How does a nanobody grip an exposed protein strand? The strand's backbone offers hydrogen bonds, but water can supply those too, and the side chains around it mix greasy surfaces with charges that are costly to bury. That is the problem posed by this site on a stress-response A/B barrel domain-containing protein from a Flavobacteriaceae bacterium. Every structure and binding effect described here is computed, and none has been measured.

The target sequence is: MSEQKIRLKWDFRGPEAKQTAKHFLTHLIEFLHKENLSRYNKESFQGIEQASTNFYSVFLIIESKELTFFKEHLKPHRAFYEES

The starting nanobody, numbered sequentially rather than by an antibody scheme, is: EVQLVESGGGLVQPGGSLRLSCAASGVTSSTYDSGWFRQAPGKGREFVATHIRISGRVRTNYADSVKGRFTISRDNAGNSVYLQMNSLRAEDTAVYYCLFIKILSGYEIDLNDYWGQGTQVTVSS

Predicted structure:
């Protein structure tokens, strides 16, 4: 309840966007495992979204305290406070 | 643009207290959130506390290592943020940085951060 969550997004555009997003999600899962952050490797916290033709995004929902860590290591393109 | 200056650091014995201040200049009427991070020698920056306003509510979050000992606050004008540090321990020794985060629109966070230059806190007997 008191923990603020943040939705991170990585955006992929172009004819290979879907495949690139899938490869990034695979690397994200491996990264989270390597860093002992596997608690985020759940469907409720990560996935792929299609915004439009040839535009896909990978998302990850994190606790706000880890924003700087993820910014430095994975360089998300966008971030949003999560309302849930 | 926003410029931040931290102050209030110093040398203190274990169990003591310090109050850090962060003065912001160049702040507009835009909504900004704020926080404190720290960096010990040879380590990366570690989250300490945030002061966030969402949907008219103020939410504060703390690192587990400082919960119950540290309190973040912000003045009503929004130009200063504070960190009250009580029951200080040797592991709290670090350079403390304040951070201001601009809210772009809706709930989007501007990933271009504004950081101060830091203020040293040393806890030693």
């Amino acid at each position: 309840m008191s923990e603020q969550k943040i939705r991170l997004k990585w955006d992929f555009r172009g004819p290979e966007a879907k495949q690139t997003a899938k490869h990034f999600l695979t690397h994200l899962i491996e990264f989270l495992h390597k860093e002992n952050l596997s608690r985020y490797n759940k469907e409720s916290f990560q996935g792929i979204e299609q915004a439009s033709t040839n535009f896909y995004s990978v998302f990850l929902i994190i606790e706000s305290k880890e924003l700087t860590f993820f910014k430095e290591h994975l360089k998300p393109h966008r971030a949003f406070y999560e309302e849930s | 643009e926003v410029q931040l200056v931290e102050s209030g650091g110093g040398l203190v014995q274990p169990g003591g207290s310090l109050r850090l201040s962060c003065a912001a200049s160049g702040v507009t009427s835009s909504t900004y959130d704020s926080g404190w991070f720290r960096q010990a020698p040879g380590k990366g920056r570690e989250f300490v506390a945030t002061h966030i306003r969402i949907s008219g509510r103020v939410r504060t979050n703390y690192a587990d290592s400082v919960k119950g000992r540290f309190t973040i606050s912000r003045d009503n004008a929004g130009n200063s943020v504070y960190l009250q540090m009580n029951s200080l321990r040797a592991e709290d020794t670090a350079v403390y940085y304040c951070l201001f985060i601009k809210i772009l629109s809706g709930y989007e966070i501007d990933l271009n951060d504004y950081w101060g230059q830091g203020t040293q806190v040393t806890v030693s007997s």

In the starting model, the binder's CDR3 loop lies along a target strand, with backbone hydrogen bonds from Tyr107 to the target's Tyr81 and from Ile109 to its Ala79. The binder's Asp33, Ile52, Ile54 and Ile103 gather around Tyr81, while its Asp113 reaches Lys71 on a target helix. Each round changes the running best, initially this design.

The first round makes E108R/I109V, and the computed result is much weaker binding. The binder's Glu108 had rested against the target's Phe80, and Ile109 against Ile6, Ala79, Phe80 and Tyr81. The variant has no reliable docked position, so its contacts cannot be read and the two changes cannot be separated.

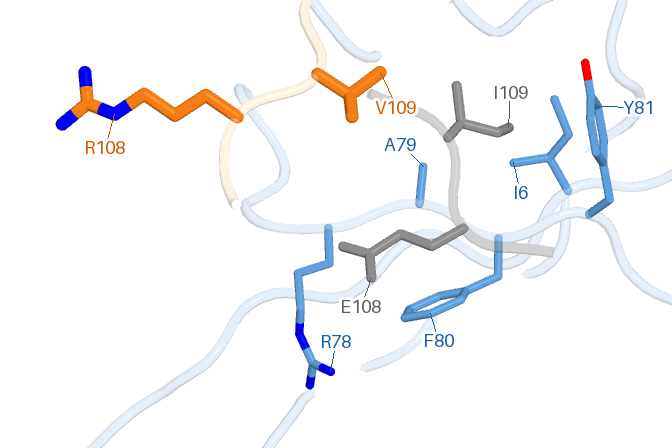
E108R/I109V overlaid on the earlier pose near the target's Arg78 to Tyr81, with old side chains gray, new ones orange and target residues blue. Each close-up shows one of several predicted models, with close polar atoms joined by dashes; some don't hold up in repeat predictions, and the text doesn't count them.

The I52V/Y107F/I109V variant, set against the running best, is a weaker predicted binder. In CDR2, Ile52 had touched the target's Gln4 and Tyr81, while Tyr107 had hydrogen bonded to its Glu83. The changes remove two carbons and a hydroxyl, but the complex is too uncertain to show which loss matters.

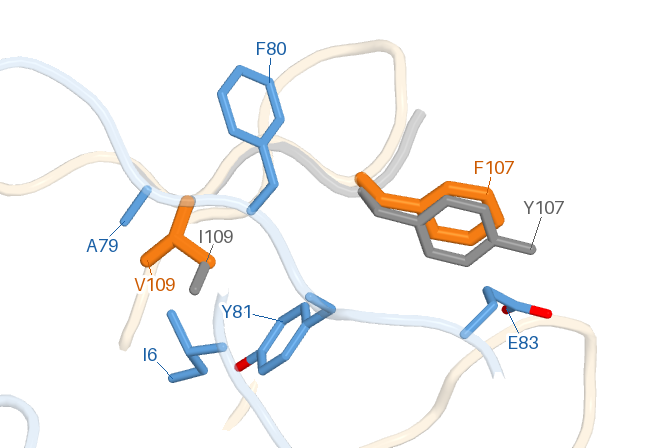
I109V and Y107F beside the target's Ile6, Phe80, Tyr81 and Glu83.

Next comes I109V alone, and binding drops in the model, again without a dependable pose. Valine keeps isoleucine's branched shape but is one carbon shorter. That extra reach plausibly lets Ile109 fill the space among the target's Ile6, Ala79, Phe80 and Tyr81.

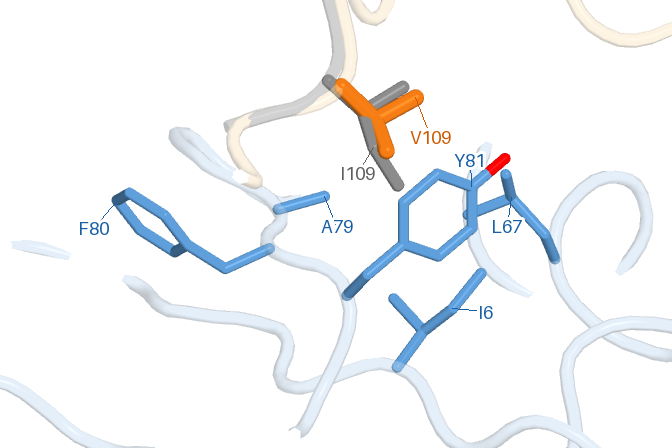
I109V with the target's Ile6, Leu67 and Ala79 to Tyr81.

The Y107F/E108R/D113F variant is predicted to bind far more favorably and becomes the running best. Phe107 gives up the hydrogen bond to the target's Glu83 but keeps its packing and its backbone bond to Tyr81. Arg108 lies against the target's Arg78 as well as Phe80. Phe113 trades the salt bridge with Lys71 for packing across Leu67, Thr68 and Lys71 on the target helix. Nearby, the binder's Ile109 gains contact with Leu67, while its Leu111 stops packing against Lys71.

An exposed salt bridge often earns little because water competes for both charges, so covering the helix with a ring may be the better bargain. Still, the credit belongs to the three changes together.

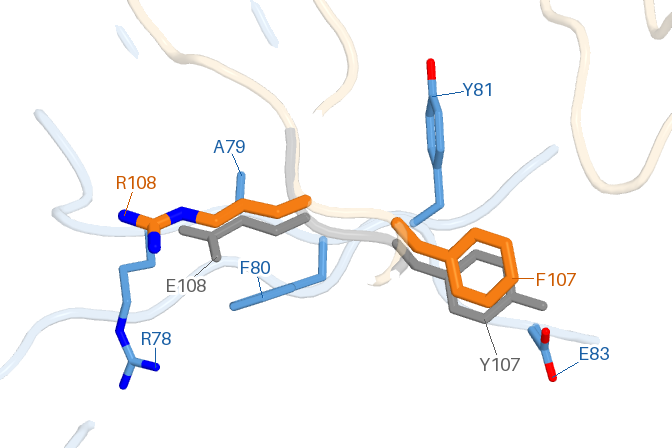
Y107F and E108R along the target's Arg78 to Tyr81 and Glu83.

Swapping I109V into this new background is predicted to leave a much weaker binder. Ile109 had been touching the target's Ile6, Leu67, Ala79 and Tyr81, and with valine the model finds no convincing complex. The same shortening has now hurt in two backgrounds, suggesting a close fit here.

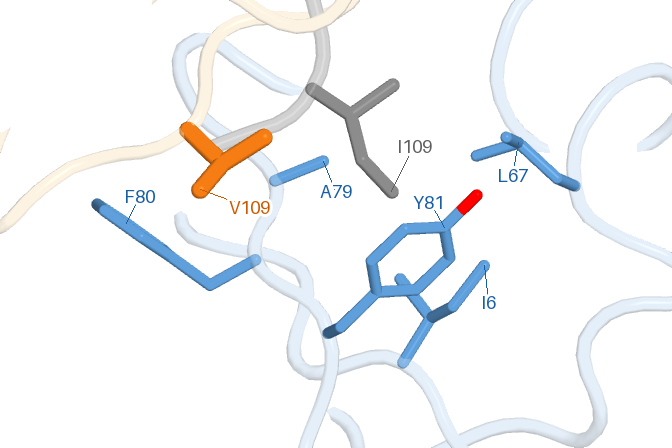
I109V overlaid on the earlier pose among the target's Ile6, Leu67, Ala79 and Tyr81.

With I52M/F113V, expected affinity falls sharply. A flexible methionine replaces the branched residue beside the target's Gln4 and Tyr81, and a small valine replaces the ring on the helix. Either could loosen the fit, and no trustworthy pose emerges to decide between them.

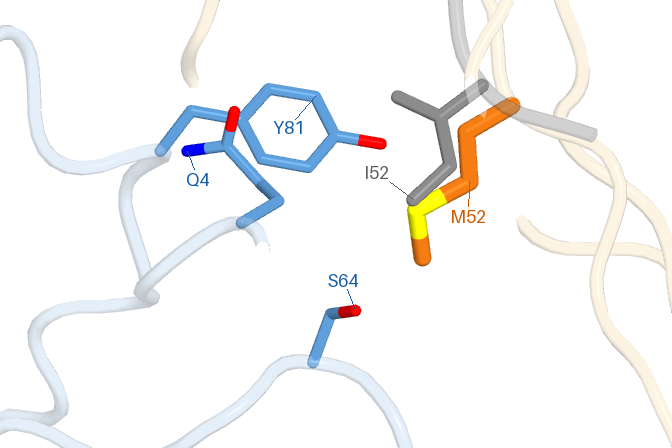
I52M near the target's Gln4, Ser64 and Tyr81.

For F113L alone, the calculation gives much weaker binding. Leucine only grazes the target's Leu67, Thr68 and Lys71, and the binder shifts. Its Ile109 loses contact with Leu67, and its Leu111 loses a backbone hydrogen bond to Lys71. Being greasy is apparently not enough at position 113, where the broad, flat ring may also steady neighboring contacts.

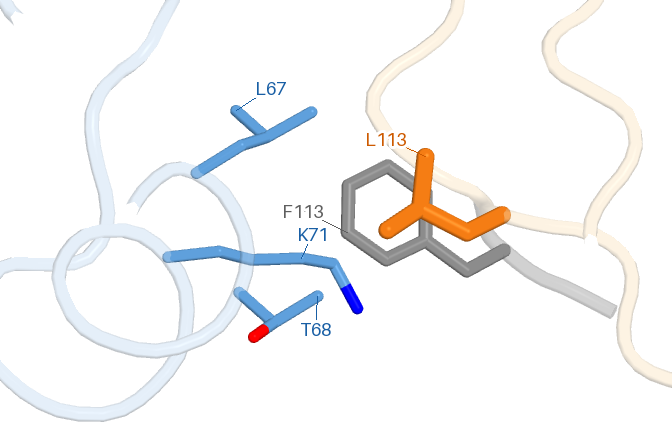
F113L facing the target's Leu67, Thr68 and Lys71.

The R59H/I103F variant is a far weaker binder than the running best in the model. Arg59 in CDR2 had only brushed the target's Gln4, while Ile103 in CDR3 sat against Tyr81. A phenyl ring could crowd that tyrosine, but this is a guess with two changes and no settled pose.

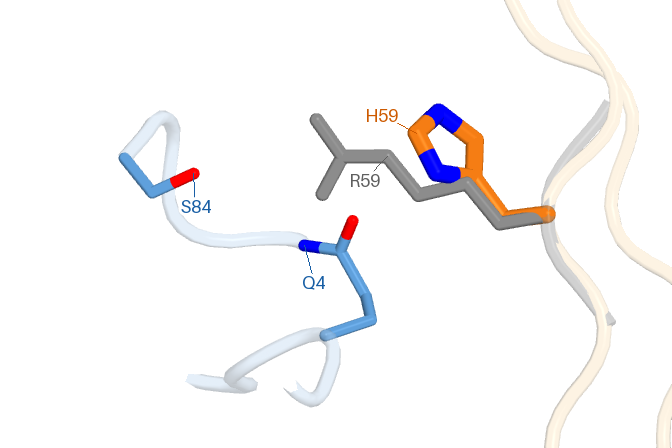
R59H overlaid on the earlier pose near the target's Gln4 and Ser84.

The next round tries I52L/I54V/L111Y, and predicted binding drops steeply. Both isoleucines had contacted the target's Gln4 and Tyr81, and Leu111 had rested on its Pro76, Arg78 and Ala79. Two patches are reshaped at once, and the variant docks too uncertainly to blame either.

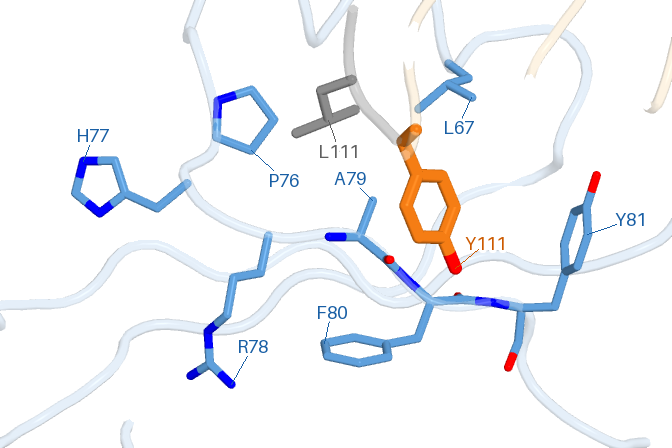
L111Y overlaid on the earlier pose beside the target's Pro76 to Tyr81.

In simulations, G106D/I109S/F113A is predicted to bind far less favorably, with no clear docking position. Gly106, which scarcely met the target's Phe80, acquires a charge. Serine and alanine remove most of the nonpolar bulk that Ile109 and Phe113 laid against strand and helix, a likely cost given the single changes at those positions.

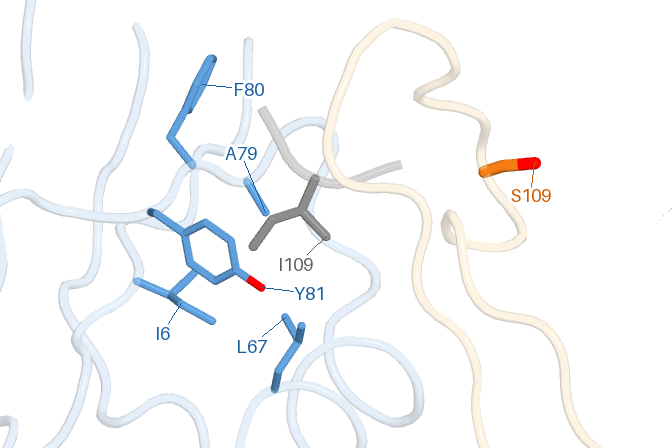
I109S overlaid on the earlier pose among the target's Ile6, Leu67, Ala79 and Tyr81.

Swapping in V58I is expected to make a stronger binder, and it joins the running best. Neither valine nor isoleucine at this CDR2 position keeps steady contact with the target, so the contacts do not explain the gain. An effect on the loop's own shape is possible.

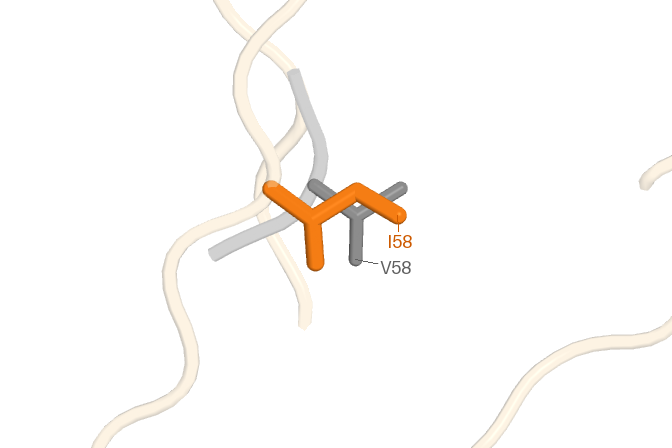
V58I, with no target residue close enough to draw.

The binder is next modified by L99F/I109V/F113L, and its computed affinity falls a long way. Leu99, at the base of CDR3, had only skimmed the target's Thr68. No firm pose results, and because the other two changes were each unfavorable alone, this says little about phenylalanine at 99.

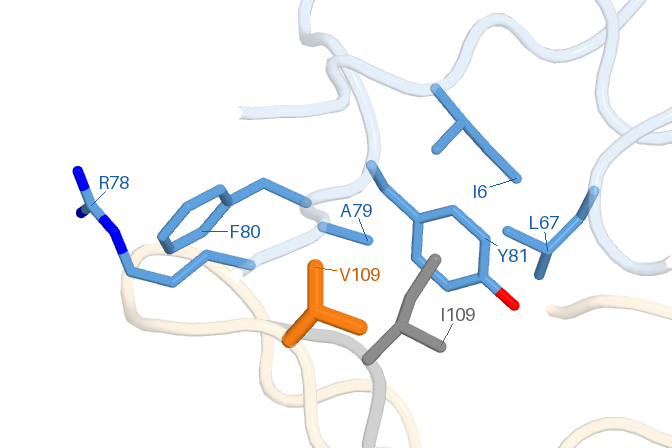
I109V overlaid on the earlier pose near the target's Ile6, Leu67 and Arg78 to Tyr81.

For R59L/F107I, the prediction is weaker binding. Arg59 hydrogen bonds to the target's Gln4 in the running best, whereas leucine only packs there. Ile107 retains the backbone bond to Tyr81 but loses the ring's packing against Tyr81 and Glu83. The binder's Ile109 picks up contact with Phe80, which apparently does not make up for these losses.

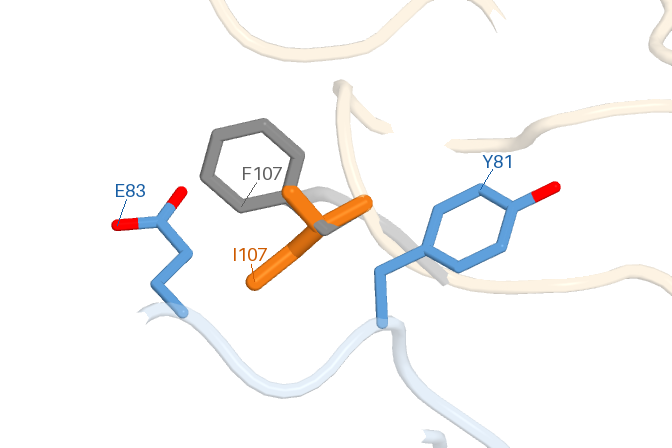
F107I beside the target's Tyr81 and Glu83.

Set against the running best, F113Y is a much weaker modelled binder. Tyrosine still lies against the target's Lys71 but no longer packs on Leu67 or Thr68. The only addition is a hydroxyl, whose bulk or need for a polar partner may keep the ring from seating on the helix.

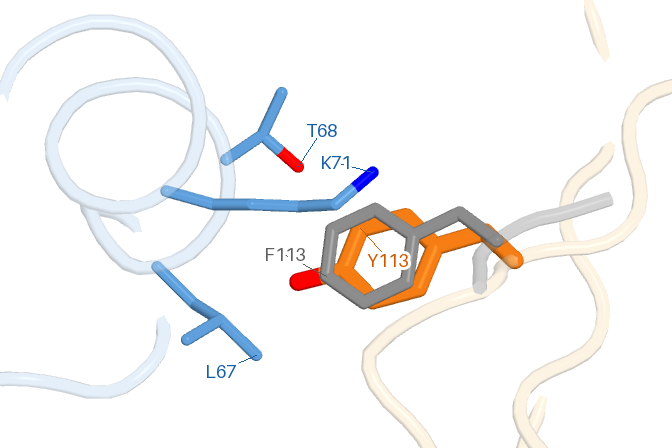
F113Y facing the target's Leu67, Thr68 and Lys71.

With L99F/L111G, binding drops heavily according to the model. Glycine removes the side chain that covered the target's Pro76, Arg78 and Ala79 and makes the loop more flexible, while Phe99 adds bulk near Thr68. The pose is unresolved, and either change could be responsible.

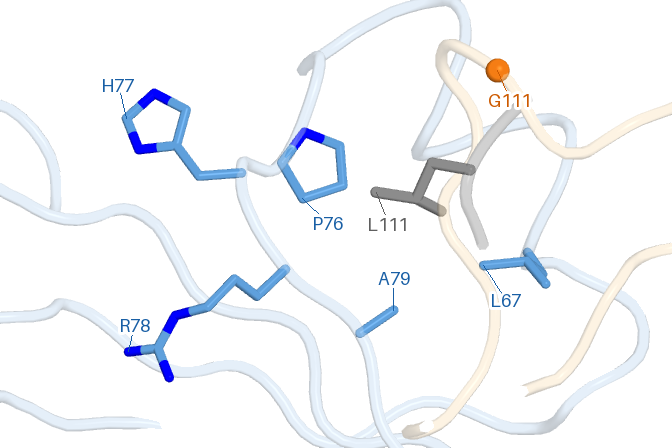
L111G overlaid on the earlier pose near the target's Leu67 and Pro76 to Ala79.

The D33A/I52V variant is predicted to bind more favorably and is carried forward. In CDR1, Ala33 loses aspartate's hydrogen bond to the target's Tyr81 but still packs against it, and Val52 keeps contact with Gln4 and Tyr81. The binder's Ile109 gains Phe80, while its Leu111 stops packing on Pro76 and Ala79. Removing a partly buried charge may be worth more than the lost bond, though neither change is tested alone here.

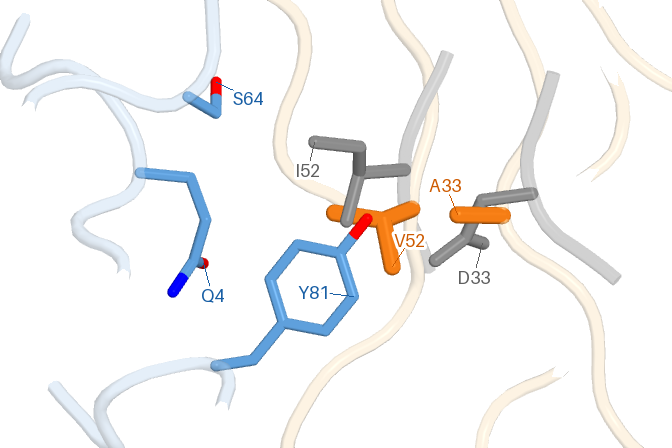
D33A and I52V near the target's Gln4, Ser64 and Tyr81.

That makes the overall best D33A/I52V/V58I/Y107F/E108R/D113F, with a confidently modelled interface and far stronger predicted binding than the start.

Its sequence is: EVQLVESGGGLVQPGGSLRLSCAASGVTSSTYASGWFRQAPGKGREFVATHVRISGRIRTNYADSVKGRFTISRDNAGNSVYLQMNSLRAEDTAVYYCLFIKILSGFRIDLNFYWGQGTQVTVSS

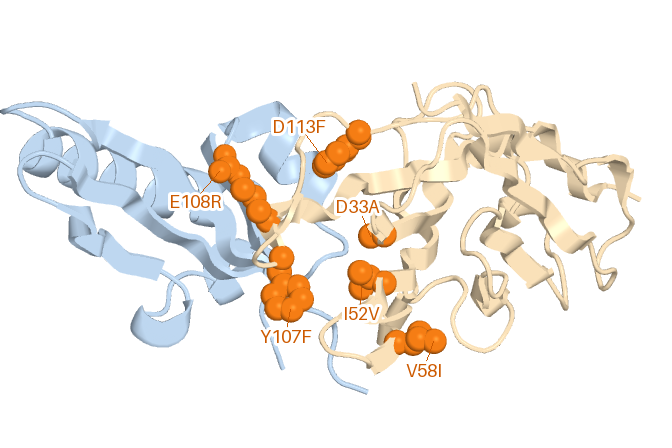
The final complex, with the target pale blue, the binder pale orange and side chains that differ from the start as orange spheres.

The predictions favor a binder that pairs its CDR3 backbone with the target's Ala79 and Tyr81 and covers the surrounding surface with closely fitted, mostly nonpolar side chains. The clearest preferences are isoleucine at binder position 109, reaching between the strand, Ile6 and Leu67, and phenylalanine at 113, spread over Leu67, Thr68 and Lys71. The target's Tyr81 is the other hub, surrounded by the binder's Ala33, Val52, Ile54, Ile103 and Phe107.

Evidence from combined changes is less specific, but it supports a ring at 107, arginine at 108 against the target's Arg78 and Phe80, and keeping Arg59 and Leu111. Isoleucine at 58 helps in the model without a steady target contact.

The predictions argue against shortening Ile109 or replacing Phe113, even with relatives as close as leucine or tyrosine. They give less reason to protect every polar contact, since the best design gives up the original salt bridge to Lys71 and the side-chain hydrogen bonds from positions 33 and 107 while keeping its backbone pairing.